# Designing a minibinder against 2-C-methyl-D-erythritol 2,4-cyclodiphosphate synthase

A tryptophan flanked by two arginines marks a loop on the target, 2-C-methyl-D-erythritol 2,4-cyclodiphosphate synthase from Thermotogaceae. This loop and two nearby helices form most of the site for a 64-residue minibinder. All structures and binding effects here are predictions and may be mistaken.

Target sequence: MNLRVGIGTDRHALKKPGKMVLGGVVVSEEVGLKGHSDADVVCHALIDALLGAAALGDIGEYFDQSERWRNASSLVMLKRMRDLLVEKGWTIVNVDVTVTCGAVKLSPFRERMVETLANSLGIDKDSVNVKFKTANNLGFEASEGASAIAVCLISRSSSG

Starting binder: QKTLREQFDSEADMYYYAFDLWFNYNLERGRIDPAEDPEAAFRELFEKAKVEDLTEEEFLELLQ

Predicted starting complex, target first:
Amino acid sequence: MNLRVGIGTDRHALKKPGKMVLGGVVVSEEVGLKGHSDADVVCHALIDALLGAAALGDIGEYFDQSERWRNASSLVMLKRMRDLLVEKGWTIVNVDVTVTCGAVKLSPFRERMVETLANSLGIDKDSVNVKFKTANNLGFEASEGASAIAVCLISRSSSG
Amino acid sequence: QKTLREQFDSEADMYYYAFDLWFNYNLERGRIDPAEDPEAAFRELFEKAKVEDLTEEEFLELLQ
Repeated sequence: MNLRVGIGTDRHALKKPGKMVLGGVVVSEEVGLKGHSDADVVCHALIDALLGAAALGDIGEYFDQSERWRNASSLVMLKRMRDLLVEKGWTIVNVDVTVTCGAVKLSPFRERMVETLANSLGIDKDSVNVKFKTANNLGFEASEGASAIAVCLISRSSSG
Repeated sequence: QKTLREQFDSEADMYYYAFDLWFNYNLERGRIDPAEDPEAAFRELFEKAKVEDLTEEEFLELLQ
């Protein structure tokens, strides 16, 4: 059995007016995040973590600036990364995400984020956790943006 | 004028490009719920309509 840990991070500045999508869930129709795609920092941090665990580089290497992929849904990108890992023989064991955002109350969306991420990753919802921080009026995340840190564990069985 | 199969070197890239188009089209219209795993519905469409043999324009018309 081969176990690997990955970590990923992402952050984006606020965009007002805008729509905020986190973990594939619309959490605000009034303020969003700046970026090329839906700017879903949760999905981006998770993709980054999965690539790191599998030693496949980082999110920048896999998402071309071409028009074809420029505005792809982050949730669909996450599904594609799950399939890449499966193709290379990896199983996703669990993920844990911390989101820091002062601009929007996120706790009402936790269960839906967990369900959405679990479906995209192809794992049980009991293997997905999402945690929220308000930034306590400190720093970038208090009023200027949102950030996410994701950790994952993946495994590969020994071939017999 | 190229089919989706002809535009991509990878079947996975082609599949997920088409899925992204289908996903966003239906999400914007309230027809799917990401928490309920909509991919099964797309996979069925992809195979039955032989989406890889369509042009992007033909595929977008199919969504309507």

Each trial alters the baseline, the best binder so far, and is compared with it.

## The binder's central loop and first helix

What happens when binder Asp33, salt-bridged to target Arg112, changes to Glu? The design ranks far lower, and its position on the target is uncertain. Both residues are acidic, so side-chain length may matter here.

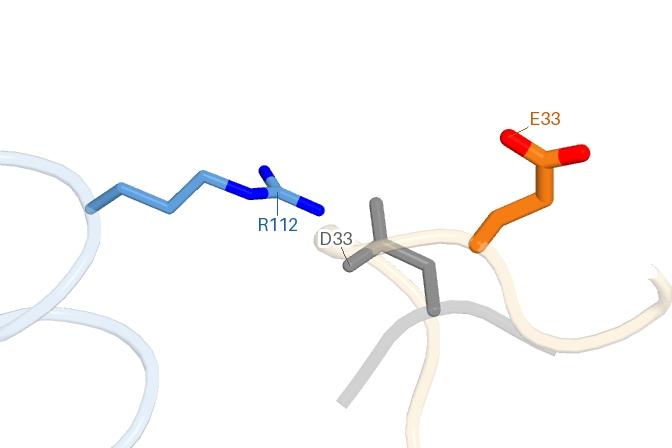
Asp33 to Glu near target Arg112, overlaid on the baseline pose, with the old side chain gray, the new one orange and target residues blue. Each close-up shows one of several predicted models, with close polar atoms joined by dashes; the discussion ignores those that don't recur across predictions.

Binder Pro34 rests on target Leu75, while Glu36 grazes target Asn119. What if both become Asn? The modelled interaction gets much weaker, with no reliable placement. Losing proline's rigidity could loosen the loop, though this trial cannot separate the changes.

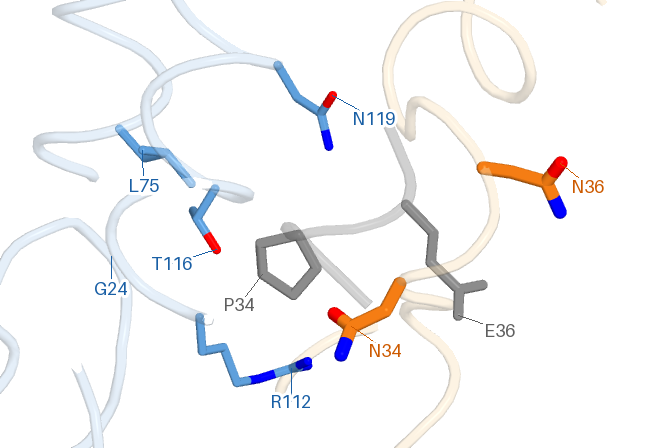
Pro34 to Asn and Glu36 to Asn, overlaid on the baseline pose near target Leu75 and Asn119.

How do Tyr17 to Lys, Pro34 to Asn and Ala35 to Val fare together? The tyrosine lies against target Arg68, the proline meets Leu75, and the alanine brushes the helix bearing Arg112. The variant underperforms badly in silico, leaving no trustworthy pose from which to assign blame.

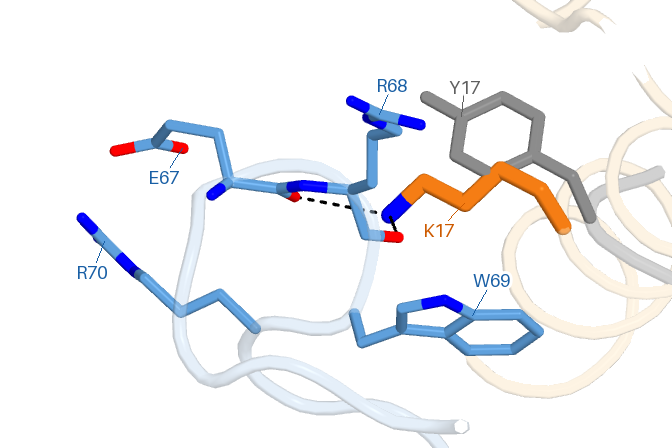
Tyr17 to Lys beside target Arg68, Trp69 and Arg70.

Binder Tyr16 contacts target Lys79 and Arg80 and hydrogen-bonds to Asp83. What comes of Tyr16 to Arg, with Tyr17 to Trp and Ala35 to Tyr? The design ranks far lower and cannot be placed reliably. Charge repulsion and crowding are both possible causes.

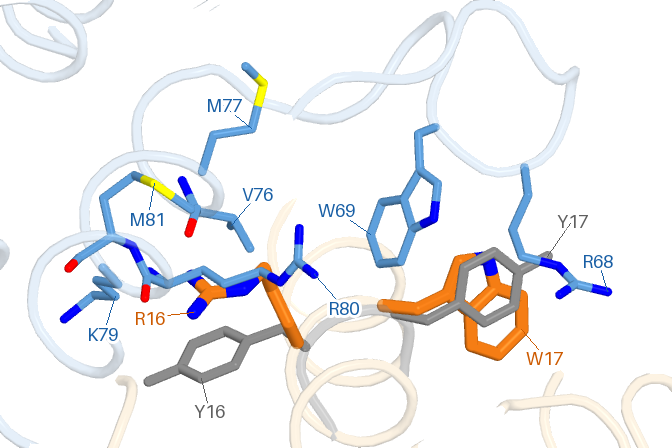
Tyr16 to Arg and Tyr17 to Trp, overlaid on the baseline pose near target Arg68, Trp69, Lys79 and Arg80.

What about Asp37 to Glu, where the binder forms a salt bridge with target Lys79 and touches Asn119? The ranking is about level, and the baseline stays. Glu37 keeps only the Asn119 contact, suggesting that this salt bridge is dispensable.

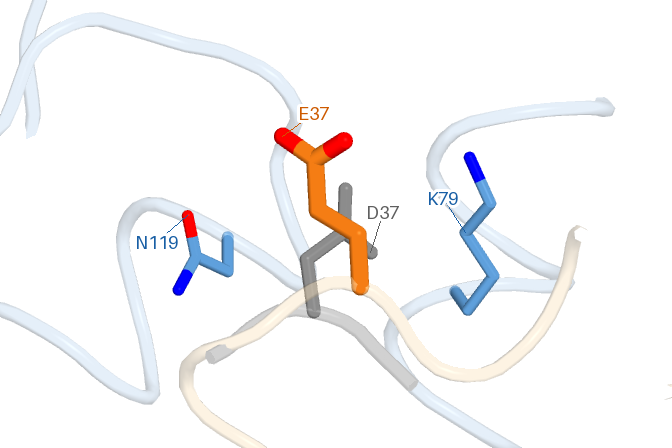
Asp37 to Glu with target Lys79 and Asn119.

Binder Phe23 covers target Ser73 and Val76. What does Phe23 to Val do? The modelled interaction gets weaker and the pose becomes uncertain. Valine may be too short to cover the same surface.

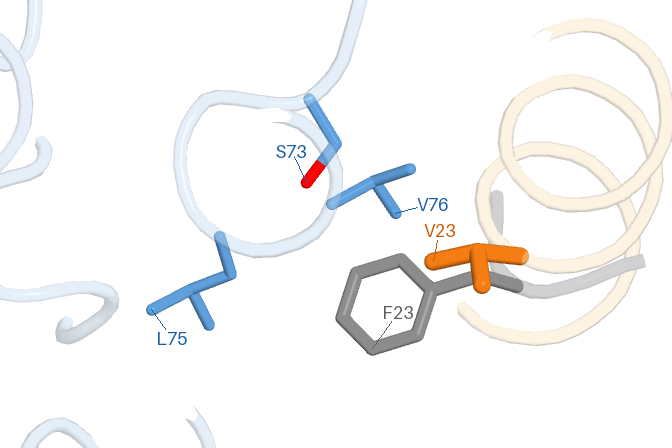
Phe23 to Val near target Ser73, Leu75 and Val76.

What follows from Phe8 to Met, Glu36 to Ile and Asp37 to Gly? Phe8 leans on target Arg68, both acids lie by target Asn119, and Asp37 also pairs with Lys79. The combination ranks far lower. No dependable pose emerges to explain why, although glycine could make the loop too flexible.

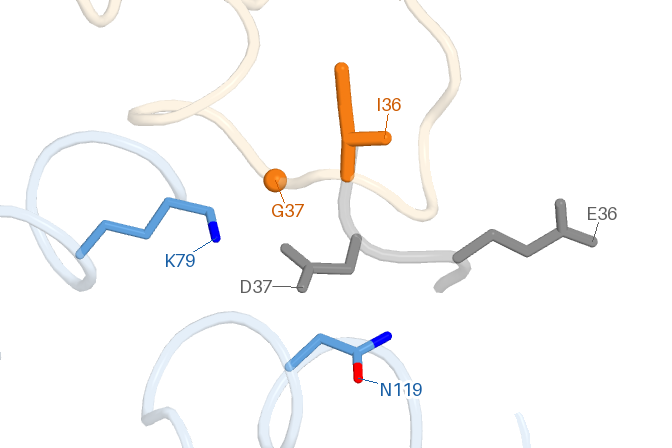
Asp37 to Gly and Glu36 to Ile, overlaid on the baseline pose near target Lys79 and Asn119.

Binder Ala35 only skims target Arg112, Glu115, Thr116 and Asn119, and binder Glu36 also brushes Asn119. How do Ala35 to Val and Glu36 to Asn compare? The pair outperforms the baseline in silico and is carried forward. Val35 sits against target Arg112 and Glu115 and makes a backbone hydrogen bond to Asn119, while Asn36 has no lasting contact. Fuller packing is a plausible reason, but neither change is tested alone.

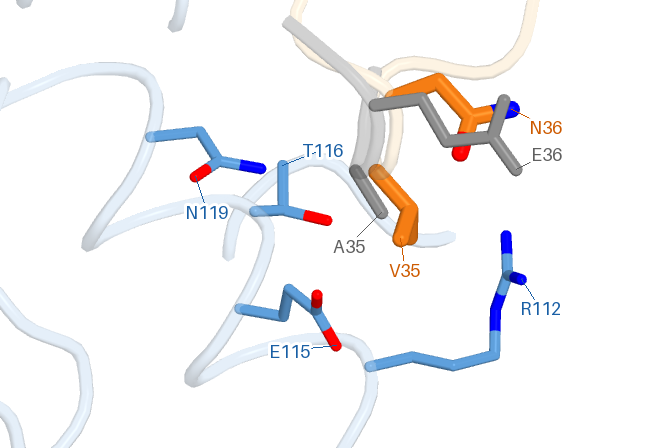
Ala35 to Val and Glu36 to Asn with target Arg112, Glu115, Thr116 and Asn119.

What if binder Asp37, the partner of target Lys79 and Asn119, becomes Ile? The modelled interaction gets stronger, giving a new baseline. Ile37 settles against target Leu75. This hydrophobic contact seems to outweigh losing the salt bridge and some packing by binder Tyr16 and Asp20.

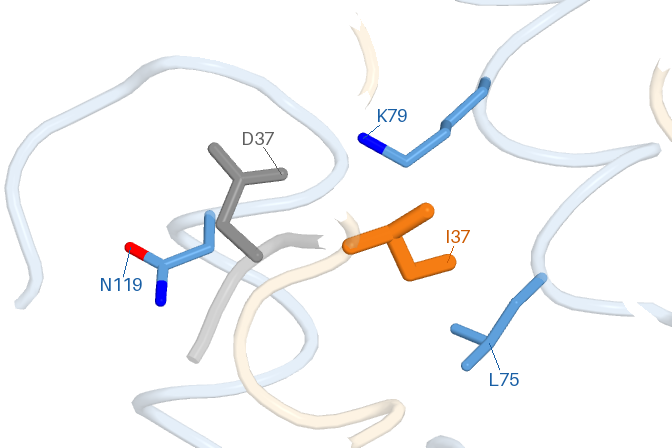
Asp37 to Ile with target Leu75, Lys79 and Asn119.

## The target's tryptophan loop and neighboring hydrophobic patch

Binder Leu4 has no regular partner, and Tyr17 now lies on target Arg68 and Trp69. What do Leu4 to Lys and Tyr17 to Arg bring? The design ranks lower. Arg17 makes no stable contact, while Lys4 reaches target Leu56 and Tyr62. Binder Phe8 leaves target Arg68 for Tyr62 and Phe63, and binder Arg5 pairs with target Asp64. The binder appears to shift into a less favorable arrangement.

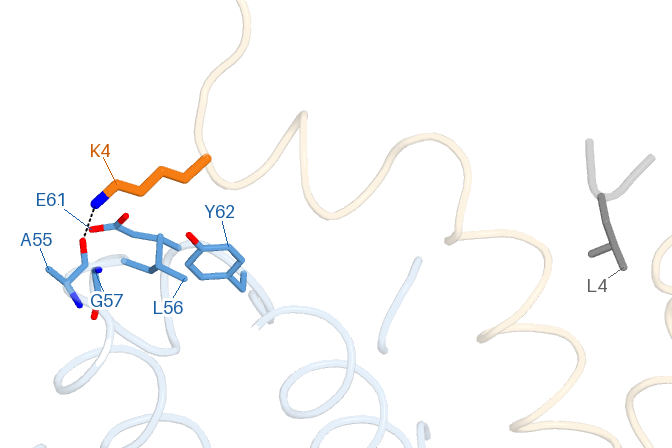
Leu4 to Lys near target Leu56 and Tyr62, with the old binder overlaid on the new pose.

What does Pro34 to Asn do alone, given the proline's light contact with target Gly24, Leu75 and Thr116? The modelled interaction gets much weaker. Asn34 hydrogen-bonds to the Gly24 backbone and presses on the other two, but binder Asp33 loses its salt bridge to target Arg112. Proline probably holds the loop in a shape that supports that bridge.

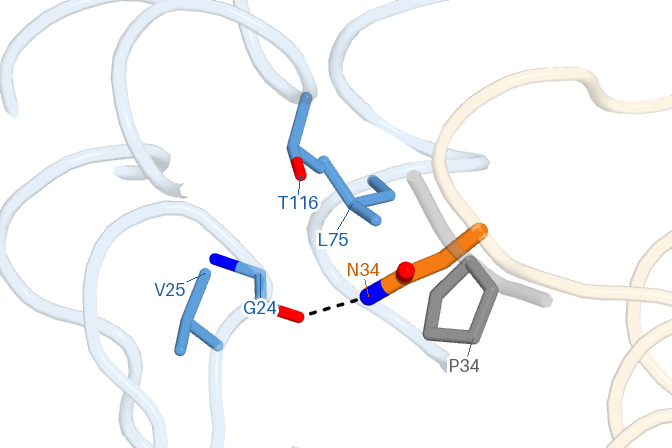
Pro34 to Asn among target Gly24, Leu75 and Thr116.

With binder Phe23 on target Ser73 and Val76, and Ile37 on target Leu75, how do Phe23 to Ile and Ile37 to Leu fare? They underperform in silico. Ile23 retains only Val76, and Leu37 just grazes Leu75 and Val76. All four side chains are hydrophobic, so shape is the likely difference.

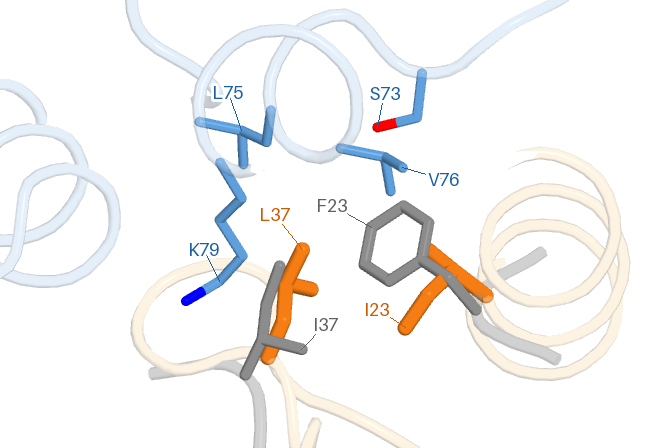
Phe23 to Ile and Ile37 to Leu near target Ser73, Leu75 and Val76.

Binder Asp20 touches target Ala72 and hydrogen-bonds to the Ser73 backbone. What if it becomes Ser? The variant ranks lower. Ser20 contacts target Ala72, Ser73 and Val76 but lacks that hydrogen bond. New contacts, from binder Leu21 and Asn24 to target Asn71 and from binder Phe23 to target Leu75, apparently do not compensate.

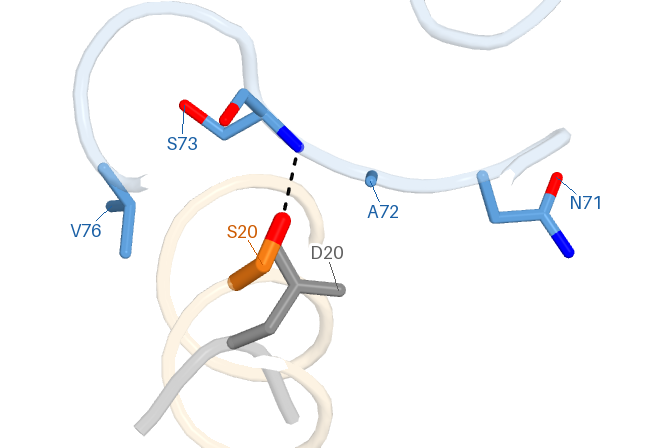
Asp20 to Ser with target Asn71, Ala72, Ser73 and Val76.

## The binder's second helix

What is the effect of Glu39 to Asp, where the binder pairs with target Lys79 close to the like-charged Asp83? The modelled interaction is essentially unchanged, so Glu39 stays. Asp39 bridges to both target Lys79 and Arg82, suggesting that either acid serves and the extra bridge adds little.

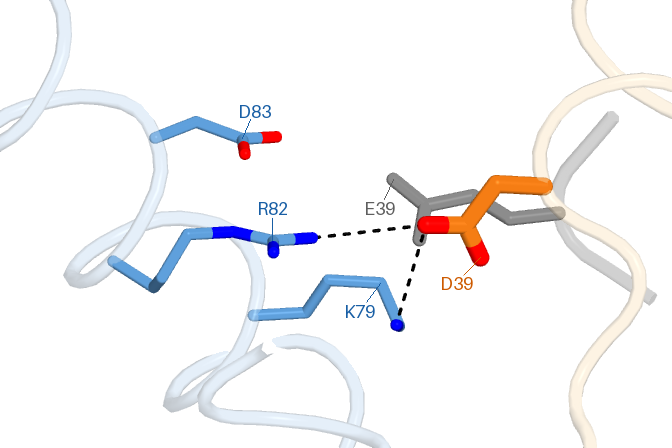
Glu39 to Asp with target Lys79, Arg82 and Asp83.

Binder Arg43 makes no consistent contact with the target. How does Arg43 to Lys turn out? It ranks higher and joins the baseline. Lys43 has no steady partner either, so the contacts do not explain the gain.

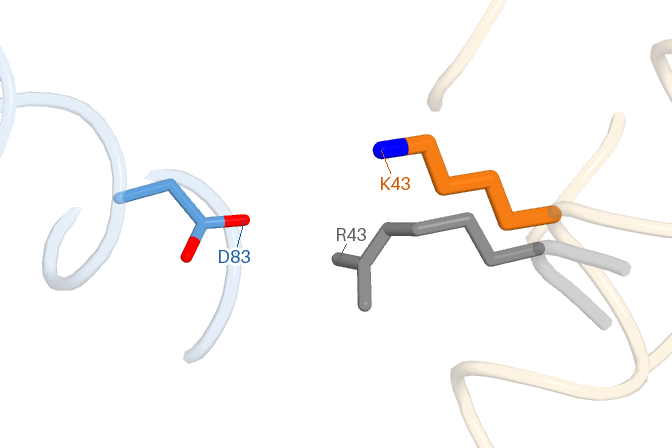
Arg43 to Lys with target Asp83.

## Around target Ser73

What happens with Asp20 to Ser, Val35 to Ala and Asn36 to Asp? Asp20 meets target Ala72 and Ser73, Val35 engages target Arg112, Glu115 and Asn119, and Asn36 now brushes Asn119. The design underperforms by a wide margin in silico. Ser20 keeps the Ser73 hydrogen bond, but Ala35 loses Arg112 and binder Phe23 slips off Ser73. Thinner packing may contribute.

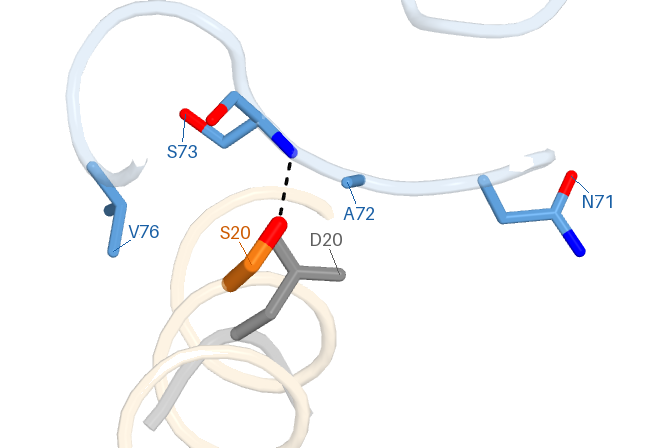
Asp20 to Ser beside target Ala72, Ser73 and Val76.

Binder Tyr17 rests on target Arg68 and Trp69, Asp20 on Ala72 and Ser73, and Phe23 on Ser73 and Val76. What comes of Tyr17 to Arg, Asp20 to Ser and Phe23 to Tyr? The modelled interaction gets stronger, and all three are kept. Arg17 lies on target Trp69 and hydrogen-bonds to the backbones of Arg68 and Arg70. Ser20 bonds to the Ser73 backbone and touches Val76, while Tyr23 preserves the ring's contacts. Binder Phe8 also gains target Trp69, and binder Asn24 bonds to the target's Asn71 backbone. Since Arg17 and Ser20 each appear in lower-ranking designs, this hydrogen-bond network probably depends on the combination.

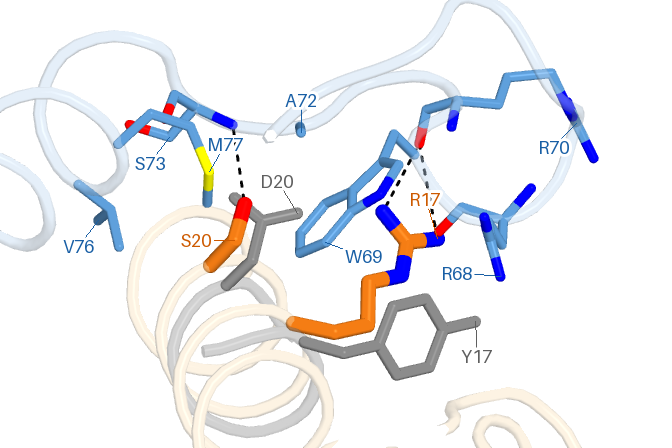
Asp20 to Ser and Tyr17 to Arg with target Arg68, Trp69, Arg70, Ser73 and Val76.

## The whole interface

This last design is the best overall and ranks far higher than the start. It carries Tyr17 to Arg, Asp20 to Ser, Phe23 to Tyr, Ala35 to Val, Glu36 to Asn, Asp37 to Ile and Arg43 to Lys.

Final binder: QKTLREQFDSEADMYYRAFSLWYNYNLERGRIDPVNIPEAAFKELFEKAKVEDLTEEEFLELLQ

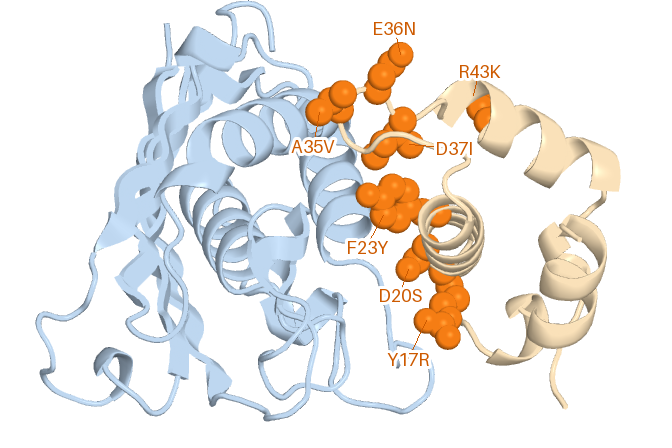
The final complex, with the target pale blue, the binder pale orange and side chains that differ from the start as orange spheres.

The predictions favor a first helix that hydrogen-bonds to the target backbone from Arg68 to Ser73, using binder Arg17, Ser20 and Asn24 together, with an aromatic ring at position 23 over target Val76. Binder Phe8 packs against the tryptophan loop, while binder Asp13, Tyr16 and an acid at 39 supply polar partners for target Arg80, Asp83 and Lys79, respectively.

In the binder's central loop, they favor a short acid at 33 for target Arg112, proline at 34, valine at 35 (tested alongside Asn36) and hydrophobic isoleucine at 37. They argue against lengthening Asp33, replacing Pro34 with Asn, putting a branched aliphatic residue at 23, or introducing Ser20 alone.